The target is a LytTR family transcriptional regulator from Spirosoma.

Target sequence: MQARPGAGVRHQIEPDSVIAVTADGNYSYIHLINGERLYVSRTLSWFTQRWPELLRIHKHALINPGFINQYQLKMGKRPIGHVVMKTNLRLEVSRRRIREVETFLGQQS

Starting nanobody, numbered sequentially along its chain: QLQLVESGGGLVQAGGSMRLSCAASRNFGIIEMGWHRQAPGKQRELVAKIVVVNTNYADSVKGRFTISRDNTKNTVYLQMNSLKVEDTAVYYCAARLYPSKYLYWGQGTQVTVSS

In silico complex, binder last:
């Protein structure tokens, strides 16, 4: 497995700083609360196992639901939705995931 | 594991104000934080909660209590104004951590409103 340059202790990622992880082929972008973005040689599947608290909203995207700024989910025949993270990162919610996402983000607890 | 620590409780006169705080050990994955209370001889009841970006209040506290959350400090606050003797209870912080459907609870903090 390829390690990124500087992937050691100085690049250890604090989970509370992560707002989202998005896929780029076999690589991922880690989006940080400070607006920075890290590029790592890990797939989204690797992150779902390491950080099970990230909510999967799309085959290409995981988010920290604690950093959602706003969201819109339109249910129905052709469901469509998106989230906007506190850094203004906008991410689509896939049709496959939208019902599960709506369940977790809804006000019925 | 999620740990919740309440603070700010105590004794206050009716008509007074008090602010409760609850610090979570992490923000990672938290989708709900809020406050419940249990008066002597009564069931625990929801007071106020934030689910993602939406707030919800019990009817008995609307207009008097305000919940807010500071995600940078993993902290939720309950500002309680115009307190009544009926608000006397143990106040518990609660949170829901994705993907769990169950609430994590703090130890509680006593709020006593004297007439």
């Amino acid at each position: 497995m390829q390690a990124r340059p500087g992937a050691g202790v100085r690049h250890q990622i604090e989970p509370d700083s992560v707002i989202a992880v998005t896929a780029d082929g076999n690589y991922s972008y880690i989006h940080l609360i400070n607006g920075e973005r890290l590029y790592v040689s890990r797939t989204l599947s690797w992150f779902t196992q390491r950080w099970p608290e990230l909510l999967r909203i799309h085959k290409h995207a995981l988010i920290n639901p604690g950093f959602i700024n706003q969201y819109q989910l339109k249910m129905g025949k052709r469901p469509i939705g998106h989230v906007v993270m506190k850094t203004n990162l906008r991410l689509e919610v896939s049709r496959r995931r939208i019902r599960e996402v709506e369940t977790f983000l809804g006000q019925q607890s | 594991q999620l740990q919740l620590v309440e603070s700010g409780g105590g004794l206050v006169q009716a008509g007074g104000s008090m602010r409760l705080s609850c610090a979570a050990s992490r923000n990672f994955g938290i989708i709900e934080m809020g406050w419940h209370r249990q008066a002597p001889g009564k069931q625990r009841e929801l007071v106020a909660k934030i689910v993602v970006v939406n707030t919800n209040y019990a009817d008995s506290v609307k207009g008097r209590f305000t919940i807010s959350r500071d995600n940078t400090k993993n902290t939720v606050y309950l500002q309680m104004n115009s307190l009544k003797v009926e608000d006397t209870a143990v106040y518990y912080c609660a949170a829901r951590l994705y993907p769990s459907k169950y609430l994590y609870w703090g130890q509680g903090t006593q709020v006593t409103v004297s007439s």

All structures and binding outcomes here are computed predictions, not laboratory measurements.

Does R26N, in the binder's CDR1, reduce predicted binding? Yes, it does. R26 forms a salt bridge with target E53, whereas the shorter, neutral asparagine only grazes target D16. Binder framework residue N71 also loses its hydrogen bond to the backbone of target G66. The charge pair probably matters, and the starting sequence remains the working design.

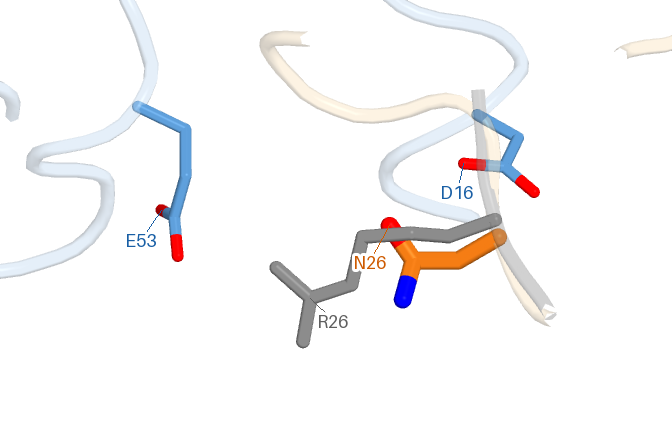
R26N near target D16 and E53, with the old side chain gray, the new one orange and target residues blue. The close-ups each come from a single predicted structure, whose polar contacts are dashed; some don't hold up in repeat predictions, and the text doesn't count them.

Is it true that F28W in CDR1 and V53I in CDR2 would leave binding unaffected? No, predicted binding drops sharply. F28 rests against target P15, W51, E53 and L54, and V53 against target N69 and Y71. With both enlarged, the candidate has no reliable placement. Crowding is plausible, but neither swap can be singled out.

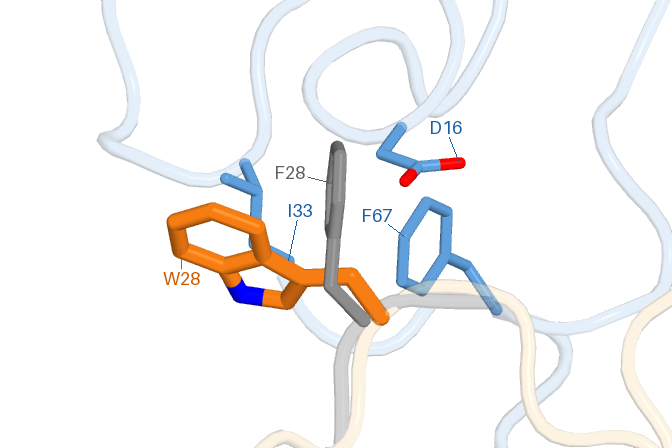
F28W near target D16, I33 and F67, with the old binder laid onto the new pose.

Could you say whether the binder attaches better after V53E alone? No, it is predicted to attach about as before. Glutamate gives up valine's packing and only brushes target N69. Elsewhere, binder N27 and F28 gain contacts while binder V52 loses target L105, changes that may offset one another. The working design keeps V53.

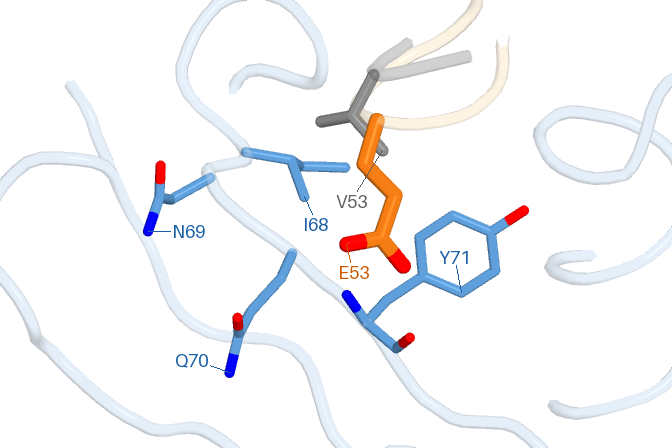
V53E beside target I68, N69, Q70 and Y71.

Would Y98R, in CDR3, tighten or loosen the grip on the target? The prediction is that it loosens it. The tyrosine lies against target E53, L54, L55 and F104, and with arginine the pose becomes uncertain. This largely hydrophobic patch probably suits an aromatic ring better than a flexible, charged chain.

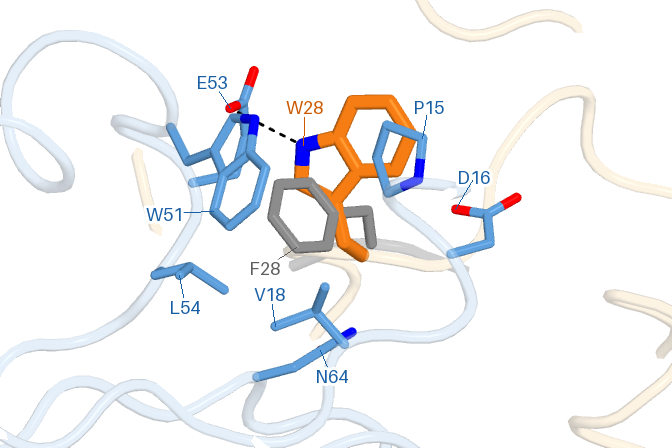
F28W, from the paired swap with P99V, among target P15, W51, E53 and L54.

That single swap is separate from another candidate on the same working design: does F28W with P99V in CDR3 reduce predicted binding? Yes, greatly. F28 has its broad packing and P99 lightly touches target P52 and F104, but no dependable pose survives their replacement. Both candidates containing W28 fare badly, which casts suspicion on its bulk without isolating it.

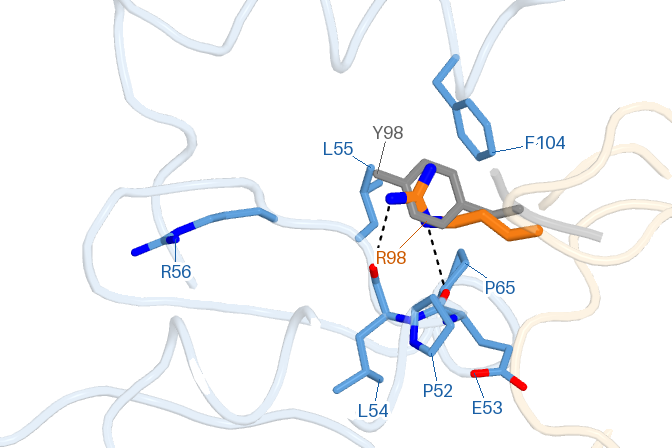
Y98R among target E53, L54, L55 and F104.

Is it true that N54L in CDR2 and R96F in CDR3 would leave binding unaffected? No, computed binding falls steeply. Binder N54 only skims target Y71, as R96 does target F104. With hydrophobic replacements, the binder cannot be placed confidently. Such faint original contacts do not explain so large a loss.

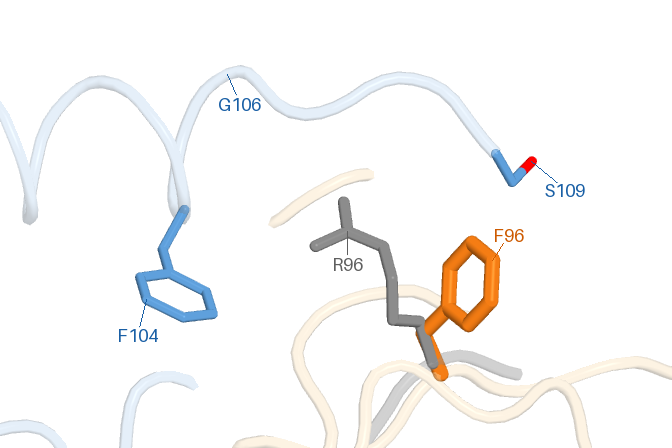
R96F near target F104, G106 and S109.

Could you say whether the binder attaches better after F28S and I31V, both in CDR1? Yes, it is predicted to attach better. Serine gives up the ring's packing against target W51, E53 and L54, but keeps contact with target P15 and the backbone hydrogen bond to D16, and adds a hydrogen bond to target N64. V31 still meets target P65, though it lacks isoleucine's contact with F104. The hydrogen bond to target G66 passes from binder N71 to N27.

Smaller side chains may let the loop settle into polar contacts, although the credit cannot be divided. Both swaps enter the working design.

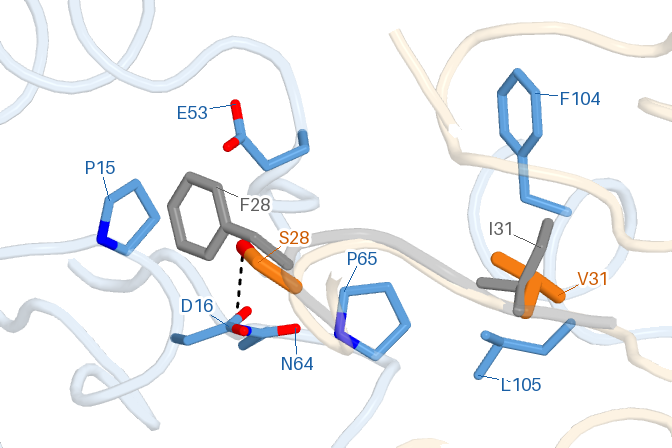
F28S and I31V with target P15, D16, N64, P65 and F104.

Would N27T in CDR1, together with P99F, tighten or loosen the grip? They loosen the modelled grip considerably. N27 hydrogen-bonds to target D16 and G66 and lies against G66 and F67, while P99 makes only glancing contact. No trustworthy pose emerges afterward. Branched threonine may disturb the CDR1 bonds, but losing proline could equally be responsible.

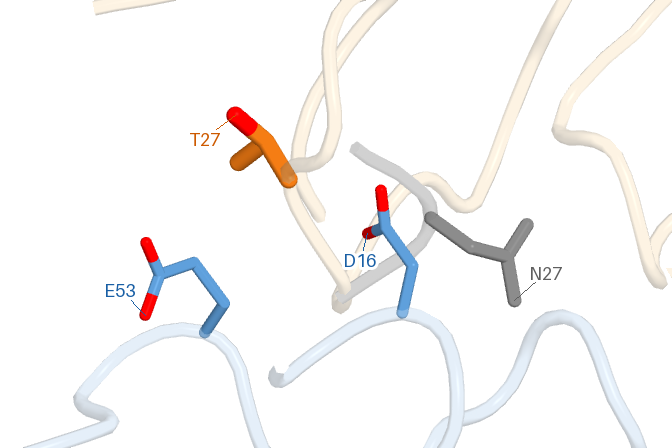
N27T near target D16 and E53, with the old binder laid onto the new pose.

Do V31K and V53L reduce predicted binding? Yes, by a wide margin. Binder V31 sits against target P65, and V53 now only brushes the target stretch from I68 to Y71. The candidate's placement is uncertain. A long, charged lysine may fit poorly against the nonpolar proline, though its effect is not isolated.

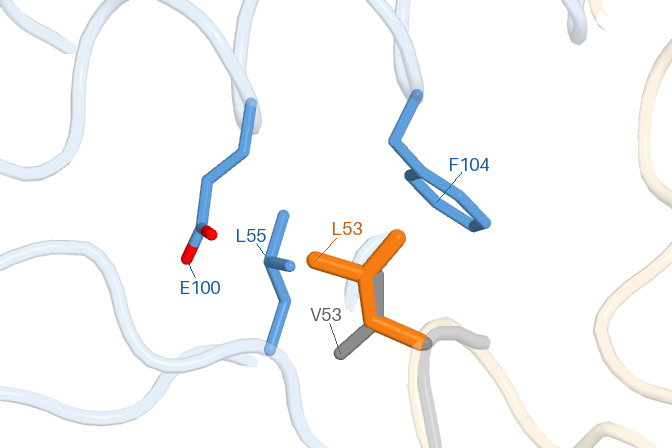
V53L near target L55, E100 and F104, with the old binder laid onto the new pose.

Is it true that P99I alone would leave binding unaffected? No, expected binding drops sharply. P99 hardly touches target P52 and F104, yet isoleucine leaves no convincing pose. Proline restricts the backbone and may hold CDR3 in a shape that presents neighbouring Y98. That would also fit the poor showing of the candidates with valine or phenylalanine here.

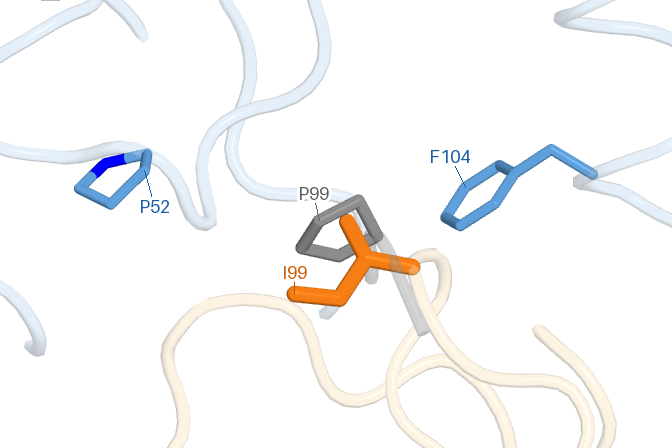
P99I beside target P52 and F104.

Could you say whether the binder attaches better after I50V and N54R in CDR2? Yes, predicted attachment improves. Binder position 50 has no lasting target contact with either side chain, and R54, like the asparagine, only grazes target Y71. Farther away, binder S28 gains a hydrogen bond to target E53, and binder N71 regains its bond to target G66. A subtle reseating may be responsible, since the local contacts offer little explanation. Both swaps are carried forward.

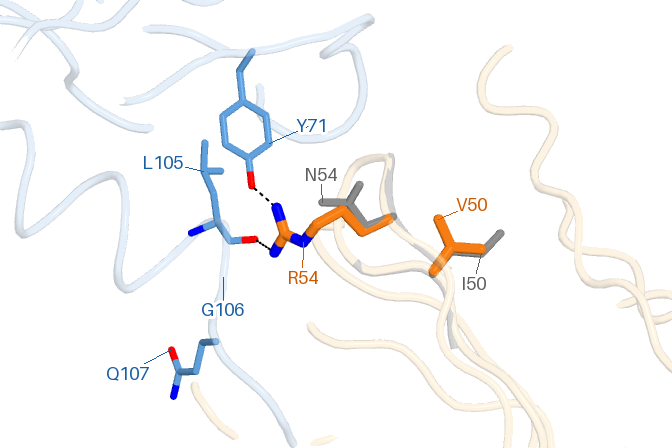
N54R and I50V with target Y71, L105, G106 and Q107.

Would Y98I tighten or loosen the grip? It is predicted to loosen it greatly. Tyrosine spans target E53, L54, L55 and F104, whereas the isoleucine candidate has no reliable pose. Since arginine also does poorly here, the ring's breadth and shape probably matter, and hydrophobicity alone seems insufficient.

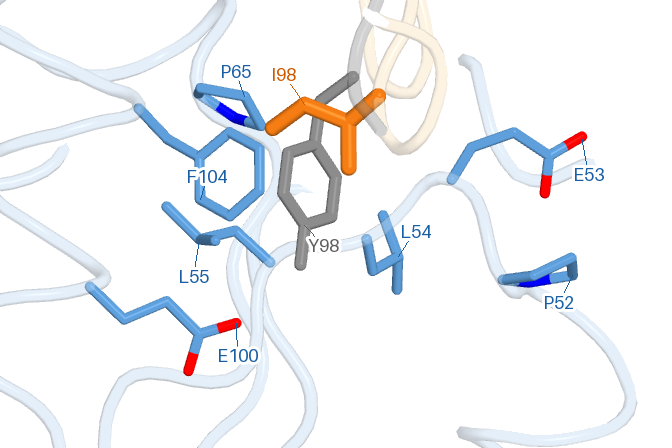
Y98I among target E53, L54, L55, P65 and F104.

Do G29V in CDR1 and P99R reduce computed binding? Yes, severely. The backbone of G29 hydrogen-bonds to target N64, while P99 skims target P52, E53 and F104. After the swaps, the binder's position is unresolved. Valine may crowd a close backbone approach, but replacing proline could account for the loss by itself.

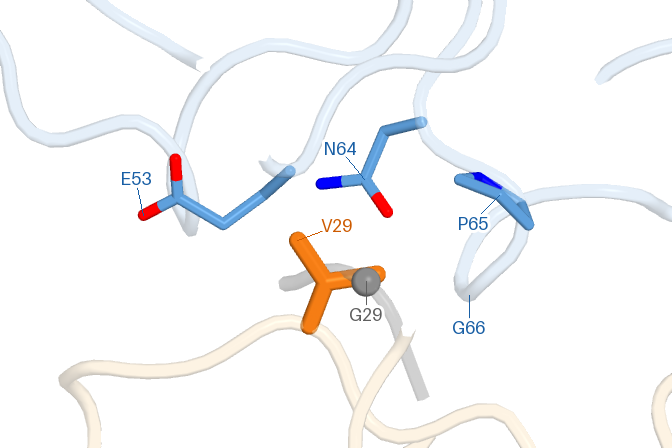
G29V near target E53, N64, P65 and G66.

Is it true that V53E would leave the current working design's binding unaffected? No, predicted binding rises. Valine and glutamate both make only light contact around target N69, Q70 and Y71, while binder S28 gains packing against target E53. These contacts do not clearly explain the gain. The same swap is neutral in the starting sequence, so its value appears to depend on the intervening changes. It joins the working design.

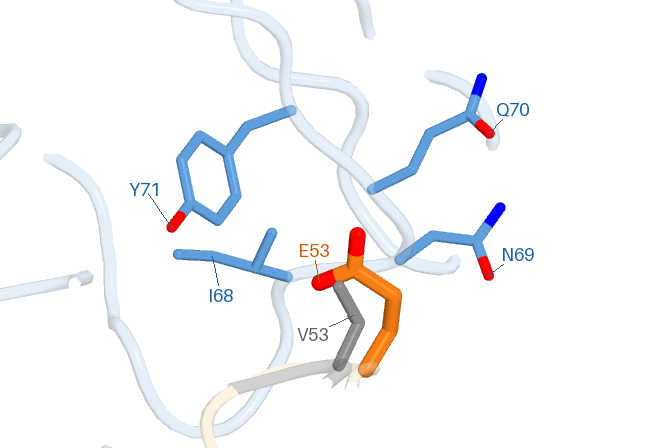
V53E alongside target I68, N69, Q70 and Y71.

Could you say whether the binder attaches better after N27F in CDR1 and V52Y in CDR2? No, it is predicted to attach far less well. F27 lacks asparagine's hydrogen bonds and lies against target I33, F67 and K86. Y52 keeps valine's packing with target I68, Y71 and L105, adding contact with Q108 and a hydrogen bond to the P65 backbone.

However, the whole pose shifts. Binder R26 loses its salt bridge, binder S28 loses its hold on target P15 and D16, and binder R69 approaches the similarly positive target K86. The new contacts apparently cannot compensate for displacing CDR1.

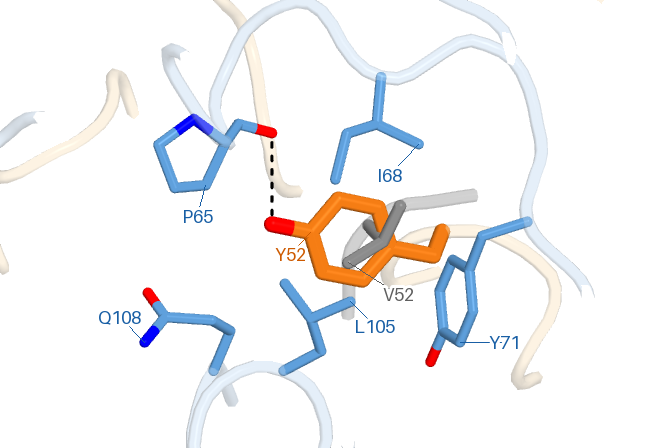
V52Y among target P65, I68, Y71, L105 and Q108.

Would V51Q and N56A, both in CDR2, tighten or loosen the grip? They loosen the predicted grip. Binder position 51 moves its packing from target Q107 to G106, and alanine cannot make N56's hydrogen bond to Q107. Binder V52 and R54 also lose contact with target L105, and S28 its packing against target E53. A weaker hold on the target's tail is a plausible cause, and neither swap is kept.

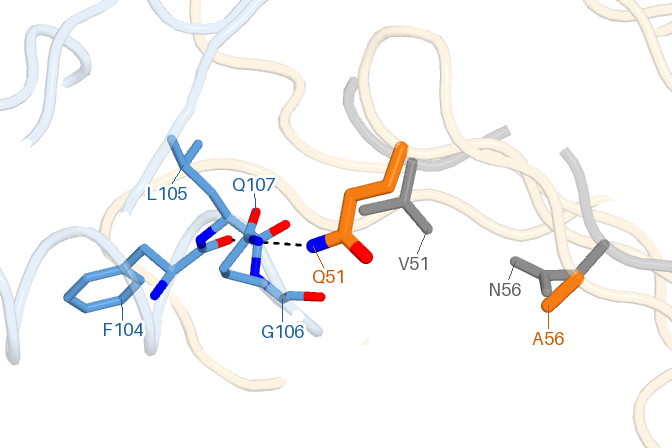
V51Q and N56A with target F104, L105, G106 and Q107.

The best design overall carries F28S, I31V, I50V, V53E and N54R, and is predicted to bind far better than the start.

Final sequence: QLQLVESGGGLVQAGGSMRLSCAASRNSGIVEMGWHRQAPGKQRELVAKVVVERTNYADSVKGRFTISRDNTKNTVYLQMNSLKVEDTAVYYCAARLYPSKYLYWGQGTQVTVSS

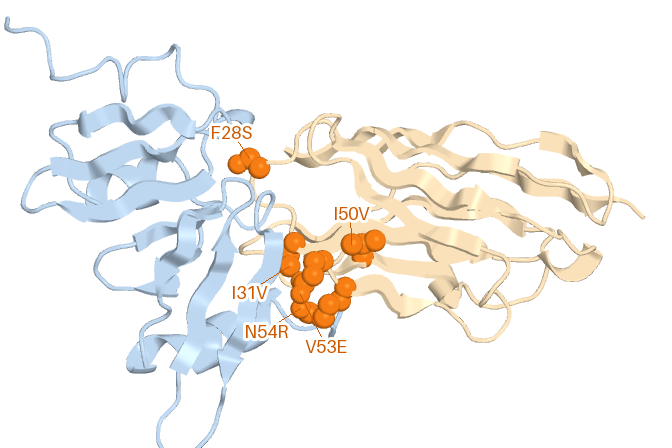
The final complex, with the target pale blue, the binder pale orange and the side chains that differ from the start as orange spheres.

Against this target, the predictions favor a compact, largely polar CDR1. Positive R26 pairs with target E53, while N27, small S28 and G29 supply hydrogen bonds around target D16, E53, N64 and G66. Modest hydrophobic side chains suit binder position 31, against target P65 and L105, and position 52, against target I68, Y71 and L105.

In CDR2, they also favor V51 and hydrogen-bonding N56 beside target Q107, glutamate at 53 once the other swaps are present, and a long, polar R54, which reaches target Y71, L105 and Q107 in the final model. In CDR3, they favor aromatic Y98 on the target's L54, L55 and F104 patch, with proline retained at 99. They disfavor removing R26's charge or replacing Y98 or P99 and, on the less certain evidence of paired swaps, adding bulk at binder positions 27, 28, 29, 31 or 52.